# Antibody substitutions against FlbT 2

The target was probable flagellum biosynthesis repressor protein FlbT 2 from Bradyrhizobium diazoefficiens.

Target sequence: MKISLRAGERIYINGAVLRVDRKVSVELVNDVMFLLEGQIMQASDATTAMRQLYFIVQLMLMNPTDVRDASALYGQHHAALVAVCESREMLDGLVAIDELVGATRYFEALKRIRALFPVEQAILAGVATDIPFEAA

Starting antibody Fv, numbered sequentially along each chain: VH: QVQLVQSGAEVKKPGASVKVSCKAFGYTFTNYAIHWVRQAPGQGLEWVGWINPRRGKTRYAQKFQGRVTMTRDTSISTAYMELSRLRSDDTAVYYCARFLGFDTPAFDSWGQGTMVTVSS VL: DIQMTQSPSSVSASVGDRVTIACQASQYIFNNLNWYQQRPGKAPQLLIYKTSNLESGVPSRFSGSGSGTDFTLTINSLQPEDFATYYCQQGLPIPGTFGGGTKLEIK

Modelled complex:
Amino acid sequence: MKISLRAGERIYINGAVLRVDRKVSVELVNDVMFLLEGQIMQASDATTAMRQLYFIVQLMLMNPTDVRDASALYGQHHAALVAVCESREMLDGLVAIDELVGATRYFEALKRIRALFPVEQAILAGVATDIPFEAA
Amino acid sequence: QVQLVQSGAEVKKPGASVKVSCKAFGYTFTNYAIHWVRQAPGQGLEWVGWINPRRGKTRYAQKFQGRVTMTRDTSISTAYMELSRLRSDDTAVYYCARFLGFDTPAFDSWGQGTMVTVSS
Amino acid sequence: DIQMTQSPSSVSASVGDRVTIACQASQYIFNNLNWYQQRPGKAPQLLIYKTSNLESGVPSRFSGSGSGTDFTLTINSLQPEDFATYYCQQGLPIPGTFGGGTKLEIK
């Protein structure tokens, strides 16, 4: 896998933090867990339910030595979201995320969660107008 | 203005059942979950369960599994909680509360409460 | 289920005092912590949601802070109407569980 990094950008790989002093292309020649700086969510930014799910999966990717605690938190949080969610698009996304997490494909799970942030924002914007859920 | 209005106080004997109603006003009933919370005299708040009024989906606290049933009638915007095989320690005020959703997970409106007294 | 531990269980204070109430969750709950006020004989009322957001009509002398597992409700310059019981409650994950309550009494 090839990764493009901008000048000053950081990448997190297996507990190491790398920073480049210029635009470079880096090839990962074997499978490793990594996050680009722009993909790392800070705890203070995990203010919505989907951002909280993102942060939990991020912990699983970045802290492989203590995955059990993060996995338990994930299961509880994911089940709560499925139980209260009325959006078909969100429910389909949550199912896809759970499949990826179960297969230890955490990077792809983070991409899917991030793709749902606009869907969550639309739900938030609709709370004040009581937008009804449409059955599938 | 959002309002939840509950049925009146009930006095029951041990082994009986009670059904408390909660009628919603001032909002679209099917857009928000209704939770049930009880408070024994002089005690704290205890979660009983919730119902999604659109789909009828429910979840109950483990200690009430098999004894509680939550239903709703969307045509009259009313939620119900039925508790069976009553015991004296079920004596409490029972509240319904509106849950705003997973992005604002709080009870913004509460019913006035229904006193259920279980005595021999 | 998540255990919510609230302290103190009661506090005596005077009008004008500053009071703090602590709430601890048995596991990480992010910012999903709410505070309710219950006056004697009345239903609880939402005071603060998601740790620090004041519900409409709540005076600015109330504030909430914390994150993760440790949360605090602060009341600056107590007023006579503030003598009530206060409950913390985690809103996610479900089931939402309550702290044991803090009774605030006039001294």
């Amino acid at each position: 896998m090839k990764i493009s990094l901008r000048a000053g950008e950081r990448i997190y790989i297996n507990g190491a933090v790398l920073r480049v002093d210029r635009k470079v292309s880096v090839e990962l020649v074997n499978d490793v867990m990594f996050l680009l700086e722009g993909q790392i969510m800070q705890a203070s930014d995990a203010t919505t339910a989907m951002r909280q799910l993102y942060f939990i999966v991020q912990l699983m990717l970045m802290n492989p030595t203590d995955v059990r605690d993060a996995s338990a938190l994930y299961g509880q949080h994911h089940a709560a979201l499925v139980a209260v969610c009325e959006s078909r698009e969100m429910l389909d996304g949550l199912v896809a995320i759970d499949e990826l997490v179960g297969a230890t494909r955490y990077f792809e799970a983070l991409k899917r969660i991030r793709a749902l942030f606009p869907v969550e924002q639309a739900i938030l914007a609709g709370v004040a107008t009581d937008i009804p859920f449409e059955a599938a | 203005q959002v309002q939840l209005v509950q049925s009146g106080a009930e006095v029951k004997k041990p082994g009986a059942s009670v059904k408390v109603s909660c009628k919603a006003f001032g909002y679209t009933f099917t857009n928000y979950a209704i939770h049930w919370v009880r408070q024994a005299p002089g005690q704290g708040l205890e979660w009983v369960g919730w119902i999604n009024p659109r789909r009828g989906k429910t979840r109950y606290a483990q200690k009430f599994q098999g004894r509680v049933t939550m239903t709703r009638d969307t045509s009259i915007s009313t939620a119900y909680m039925e508790l069976s095989r009553l015991r004296s320690d079920d004596t409490a005020v029972y509240y319904c509360a509106r849950f705003l959703g997973f992005d604002t997970p709080a009870f913004d409106s509460w019913g006035q409460g229904t006193m259920v007294t279980v005595s021999s | 289920d998540i255990q919510m531990t609230q302290s103190p269980s009661s506090v005596s204070a005077s009008v004008g005092d500053r009071v703090t109430i602590a709430c601890q969750a048995s596991q990480y709950i992010f910012n999903n912590l709410n505070w309710y006020q219950q006056r004697p004989g009345k239903a609880p009322q939402l005071l603060i949601y998601k740790t620090s957001n004041l519900e409409s009509g709540v005076p600015s002398r109330f504030s909430g802070s914390g994150s993760g597992t440790d949360f605090t409700l602060t009341i600056n310059s107590l007023q006579p109407e503030d003598f009530a019981t206060y409950y913390c409650q985690q809103g996610l994950p479900i089931p939402g569980t309550f702290g044991g309550g803090t009774k605030l009494e006039i001294k």

All structures and outcomes described here were computed, and none was measured by experiment.

## Heavy-chain K57L

The candidate with heavy-chain K57L was predicted to be probably a weaker binder than the starting design. Lys57, in CDR-H2, had no stable contact with the target, and the leucine version could not be placed reliably, so the contacts offered no explanation.

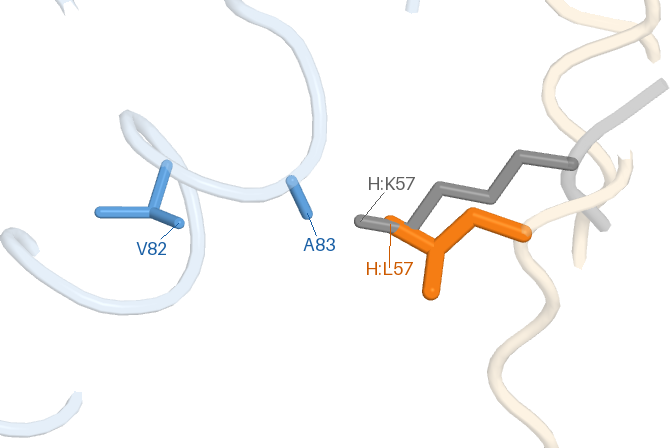
Heavy-chain K57L near target Val82 and Ala83, with the old side chain gray, the new one orange and target residues blue. The close-ups each come from a single predicted structure, whose polar contacts are dashed; the description keeps to bonds found in a majority of the models.

## Heavy-chain N31V + F102K

With heavy-chain N31V + F102K, predicted binding came out weaker than for the starting design. Asn31 in CDR-H1 had only grazed target Pro132, whereas Phe102 in CDR-H3 had rested against target Ala49, Leu81 and Val84. A charged lysine plausibly suited that hydrophobic patch poorly, but the pose was uncertain and neither substitution was tested alone.

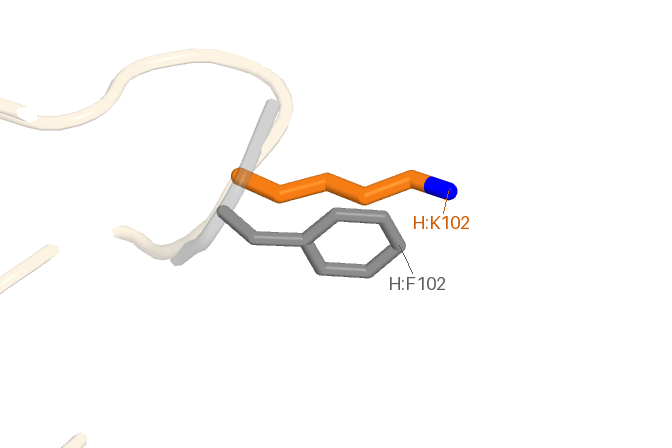
Heavy-chain F102K, with the old binder superimposed on the new pose.

## Heavy-chain W50V

Next came heavy-chain W50V, which diminished predicted binding. Trp50 in CDR-H2 had covered Ala83 on a target helix. Valine was probably too short to replace the broad indole ring, although the model gave no dependable pose to confirm this.

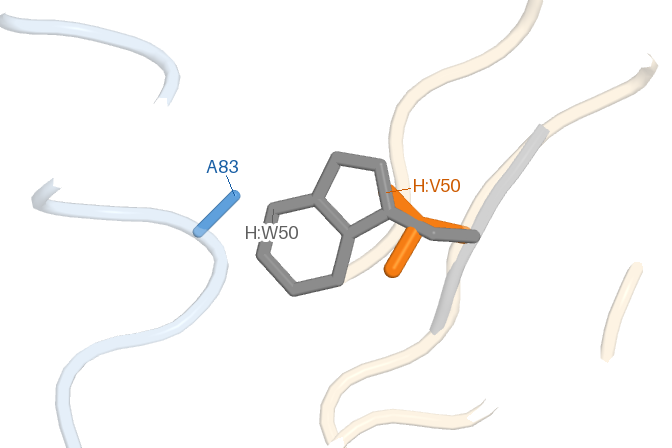
Heavy-chain W50V beside target Ala83, with the old binder overlaid on the new pose.

## Heavy-chain F102Y + light-chain I94L

The candidate with heavy-chain F102Y + light-chain I94L was a weaker predicted binder than the starting design. Tyrosine added a hydroxyl to the ring facing target Leu81 and Val84, while leucine reshaped a CDR-L3 side chain that had brushed target Ala80 and Val84. The new contacts were uncertain, and neither substitution could be blamed individually.

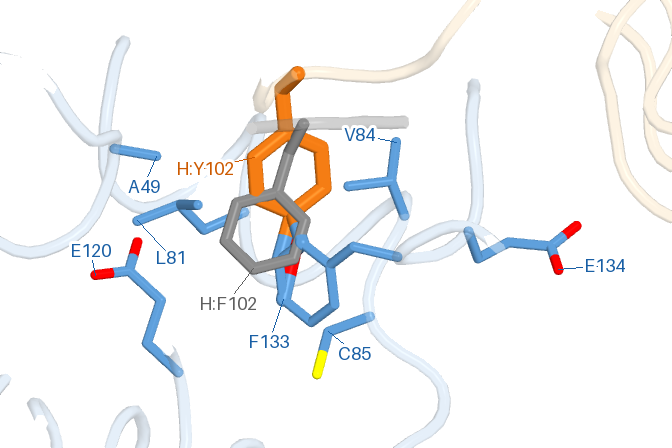
Heavy-chain F102Y among target Ala49, Leu81, Val84 and Glu120.

## Heavy-chain T28R + D103W

With heavy-chain T28R + D103W, computed binding was weaker than for the starting design. Thr28 in CDR-H1 had made no lasting contact. Asp103 in CDR-H3 had lain against target Leu124 and Glu120, putting two negative charges close together. Tryptophan removed one charge but may have been too bulky; without a trustworthy pose, the arginine was equally suspect.

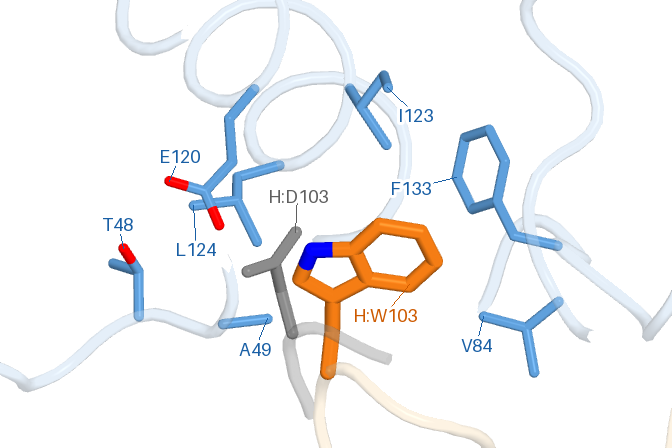
Heavy-chain D103W with target Ala49, Glu120, Ile123 and Leu124.

## Heavy-chain D103N

Heavy-chain D103N was examined alone, and it reduced modelled binding. Asparagine kept roughly the shape of aspartate and should have relieved repulsion from target Glu120, yet the complex could not be modelled confidently. Aspartate perhaps had a role that its target contacts did not reveal.

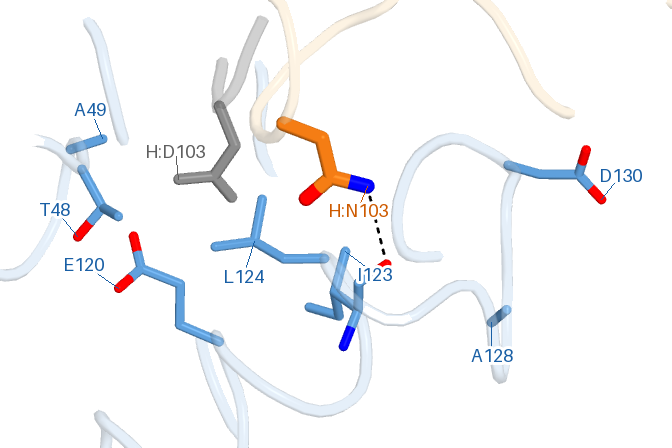
Heavy-chain D103N near target Ala49, Glu120 and Leu124.

## Heavy-chain Y32H + F102Y

The candidate with heavy-chain Y32H + F102Y was predicted to bind more weakly than the starting design, which remained the best design so far. Tyr32 in CDR-H1 had no regular partner, while Phe102 had occupied the target's Ala49, Leu81 and Val84 patch. No reliable pose emerged, and the effect of Tyr102 was again entangled with a second substitution.

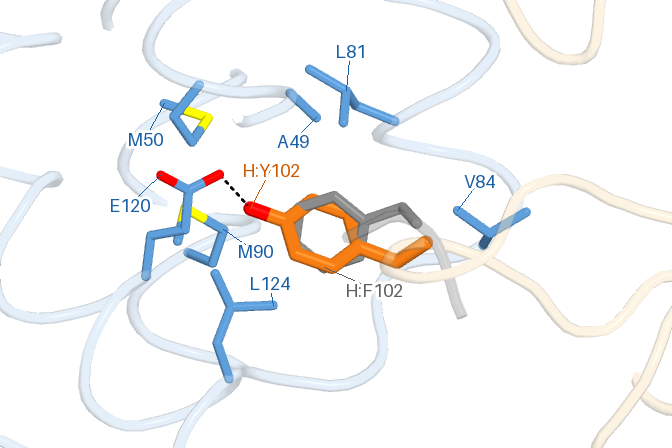
Heavy-chain F102Y with target Leu81, Val84, Met90 and Glu120.

## Light-chain L92F + I94L

With light-chain L92F + I94L, predicted binding came out stronger than for the starting design. In CDR-L3, Leu92 had only skimmed target Ala49 and Ala80, but Phe92 settled against the helical residues His77, Ala80 and Leu81. Leu94 pressed on target Val84, which Ile94 had scarcely reached.

Fuller coverage of this largely hydrophobic surface apparently outweighed a lost contact between heavy-chain Arg54 and target Pro132. Both substitutions were carried forward.

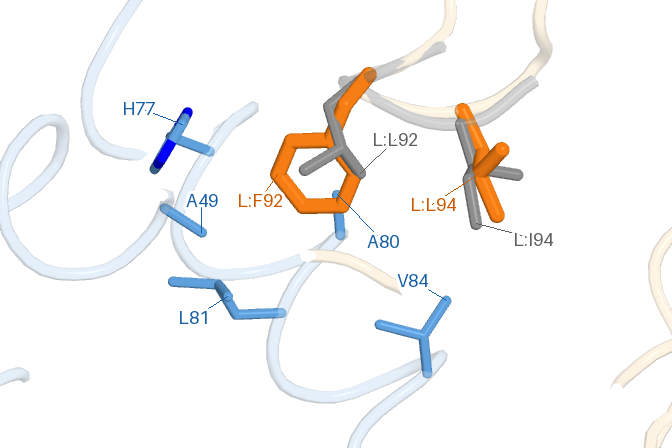
Light-chain L92F + I94L with target Ala49, His77, Ala80, Leu81 and Val84.

## Heavy-chain F99Q + L100R

Heavy-chain F99Q + L100R was tried next, and it sharply diminished predicted binding. Neither original CDR-H3 residue had consistently touched the target, and the new pose was unreliable, so contacts did not explain the loss. Replacing two neighbouring hydrophobic residues with a polar and a charged one may have disturbed the loop itself.

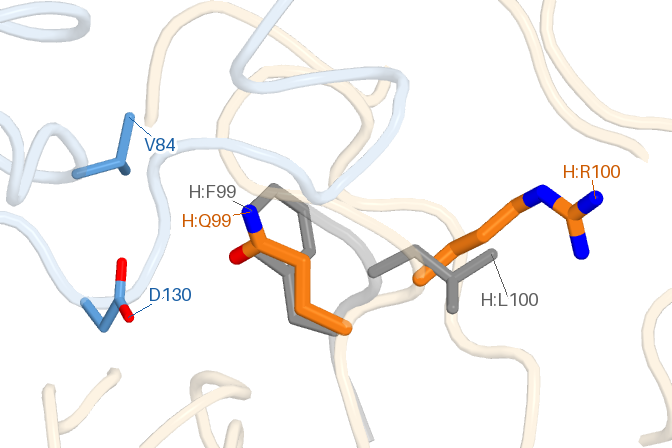
Heavy-chain F99Q + L100R with target Val84 and Asp130.

## Heavy-chain N52R + R55H

The candidate with heavy-chain N52R + R55H was a weaker predicted binder than the best design so far. CDR-H2 had held target Glu86, a loop residue, through a hydrogen bond from Asn52 and a salt bridge from Arg55. Now Arg52 supplied the salt bridge, and His55 merely leaned on the glutamate.

Light-chain Leu94 also lost its packing against target Val84. These losses may have outweighed new contacts, including those between heavy-chain Tyr32 and target Val127.

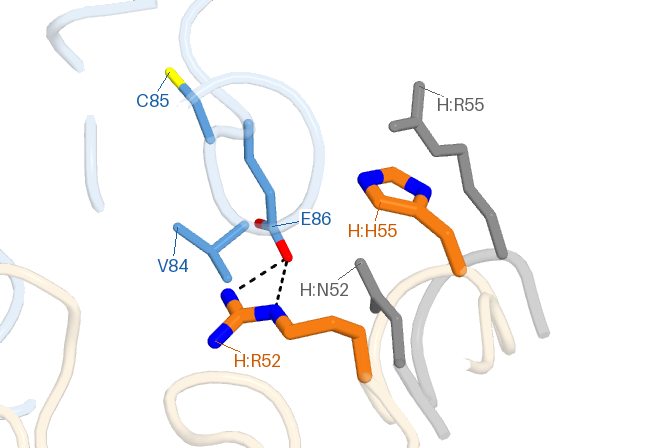
Heavy-chain N52R + R55H beside target Val84, Cys85 and Glu86.

## Heavy-chain F99Q + F102Y

With heavy-chain F99Q + F102Y, modelled binding was stronger than for the best design so far. Gln99, like Phe99, made no persistent target contact. Tyr102 kept the phenylalanine's contacts with target Leu81, Val84 and Glu120, gave up Ala49, reached Cys85, Ile123 and Leu124, and hydrogen-bonded to Glu120. Light-chain Phe92 spread onto target Ala49 and Val84, while heavy-chain Asp103 shifted its packing to Ala49 and Trp50 left Ala83.

Tyrosine seemed suited to a hydrophobic patch edged by a carboxylate. Since both earlier candidates containing it had fared worse, any benefit probably depended on Gln99, the altered CDR-L3 or the absence of its earlier partners. Both substitutions were kept.

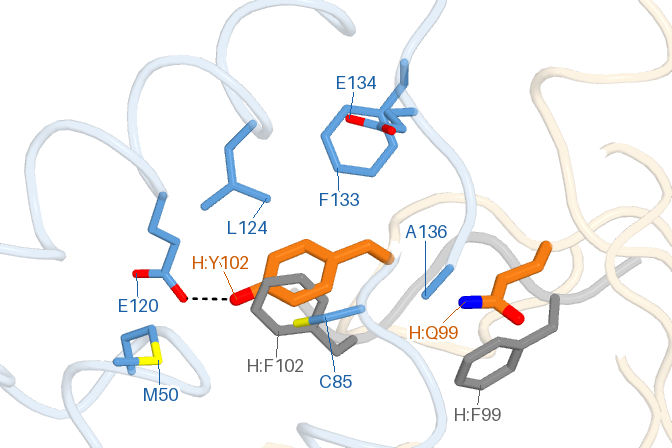
Heavy-chain F99Q + F102Y with target Cys85, Glu120, Leu124 and Phe133.

## Heavy-chain K57A + light-chain L94I

Heavy-chain K57A + light-chain L94I left predicted binding essentially unaffected. By now Lys57 had been hydrogen-bonding to the backbone of target Val82 and Ala83, which alanine did not. Light-chain residue 94 exchanged a glancing contact with target Val84 for similar ones with Ala80 and Ala83.

The pose shifted, bringing heavy-chain Trp50 and Arg55 onto target Ala83, perhaps in compensation. Neither substitution was retained.

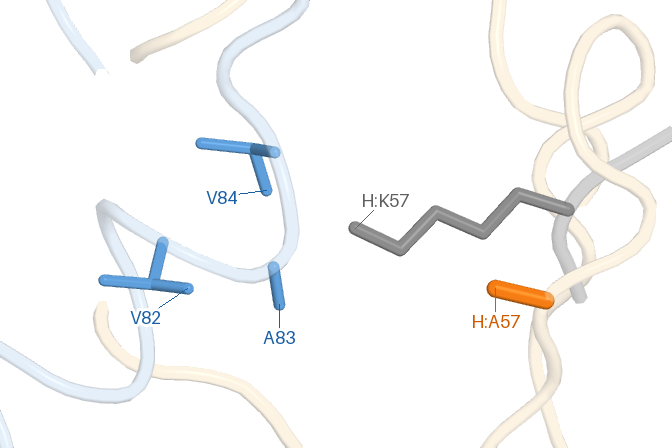
Heavy-chain K57A near target Val82, Ala83 and Val84.

## Heavy-chain P105I

The candidate with heavy-chain P105I was predicted to bind more strongly than the best design so far. Neither residue at this CDR-H3 position engaged the target steadily, so direct contacts could not account for the gain. Releasing proline's backbone constraint may have let the loop sit more favorably. The substitution was carried forward.

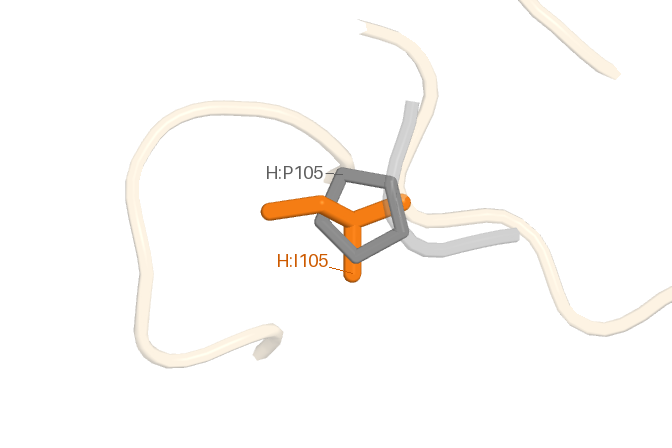
Heavy-chain P105I, with no target residue near enough to draw.

## Heavy-chain Y32H

With heavy-chain Y32H, computed binding came out about equal to that of the best design so far. Tyr32 had come to rest on target loop residues Asp130 and Pro132, whereas the smaller histidine only grazed Val127 and Asp130. Heavy-chain Thr28 gained a hydrogen bond to the backbone of target Ile131, and Arg55 a salt bridge to Glu86, possibly offsetting the loss. Tyr32 stayed.

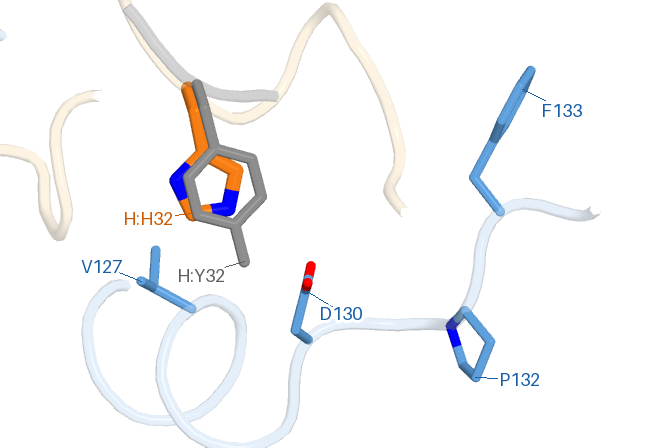
Heavy-chain Y32H with target Val127, Asp130, Pro132 and Phe133.

## Heavy-chain G101R

Heavy-chain G101R was examined next and made little difference to predicted binding. Gly101 in CDR-H3 had brushed target Val127, and arginine did no more against Leu124, finding no partner for its charge. Despite new contacts elsewhere, including heavy-chain Arg54 with target Phe133 and Ala135, the substitution was not adopted.

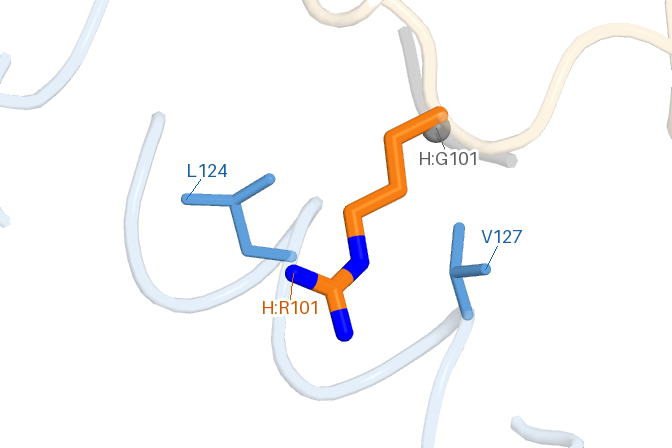
Heavy-chain G101R near target Leu124 and Val127.

## Heavy-chain Y32F + light-chain F92L

The candidate with heavy-chain Y32F + light-chain F92L was a weaker predicted binder than the best design so far. Phe32 lost the tyrosine's contacts with target Asp130 and Pro132. Phe92 had spanned target Ala49, His77, Ala80, Leu81 and Val84, but leucine held only Ala80. Because histidine had been tolerated at heavy-chain position 32, losing the light-chain ring was the likelier cause, though this was not isolated.

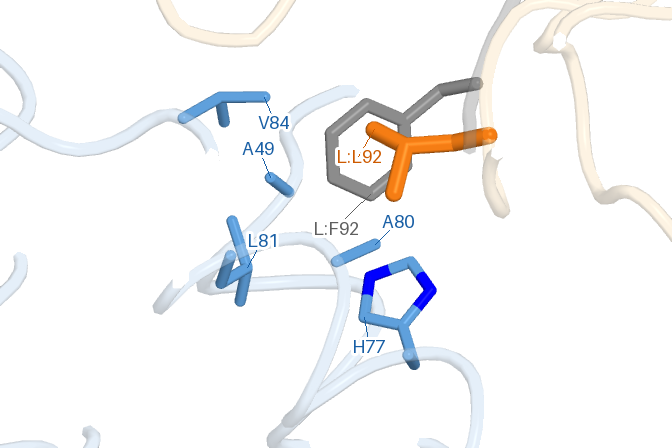
Light-chain F92L with target Ala49, His77, Ala80, Leu81 and Val84.

## Heavy-chain F99Q + F102Y + P105I with light-chain L92F + I94L

The best design overall carried these five substitutions. Its interface was modelled confidently, and its predicted binding was far better than that of the starting design.

Final sequence: VH: QVQLVQSGAEVKKPGASVKVSCKAFGYTFTNYAIHWVRQAPGQGLEWVGWINPRRGKTRYAQKFQGRVTMTRDTSISTAYMELSRLRSDDTAVYYCARQLGYDTIAFDSWGQGTMVTVSS VL: DIQMTQSPSSVSASVGDRVTIACQASQYIFNNLNWYQQRPGKAPQLLIYKTSNLESGVPSRFSGSGSGTDFTLTINSLQPEDFATYYCQQGFPLPGTFGGGTKLEIK

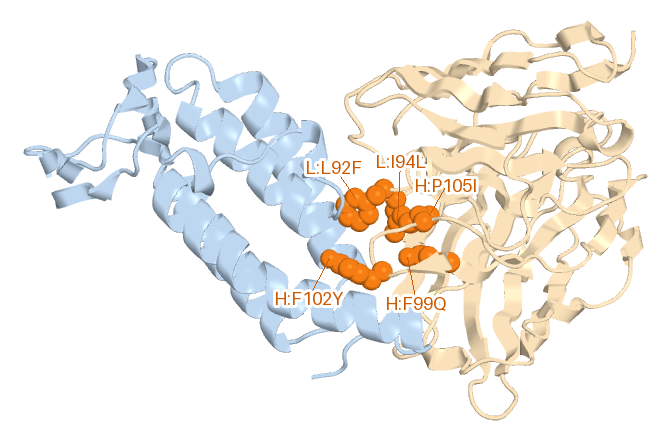
The whole final complex, with the target pale blue, the binder pale orange and side chains differing from the start as orange spheres.

Against this target, the predictions favored aromatic rings on the hydrophobic helical surface: light-chain Phe92 over target His77, Ala80, Leu81 and Val84, and heavy-chain Tyr102 against Ile123 and Leu124, hydrogen-bonded to Glu120. That tyrosine was favored only alongside heavy-chain Gln99 and the revised CDR-L3. Isoleucine was preferred to proline at heavy-chain position 105, presumably for an indirect reason.

Polar contacts surrounded this core. Heavy-chain Asn52 and Arg54 offered target Glu86 a hydrogen bond and a positive charge. Light-chain Gln27, Asn31, Asn32 and Lys50 shared hydrogen bonding to target Gln76, Gln52 and the Thr47 backbone, while light-chain Phe30 covered Phe55 and Ile56, though these light-chain positions were never varied.

In the heavy chain, the predictions disfavored shrinking Trp50 to valine and replacing Asp103, despite its closeness to target Glu120. They also disfavored the paired substitutions that put a positive charge at position 52, 100 or 102.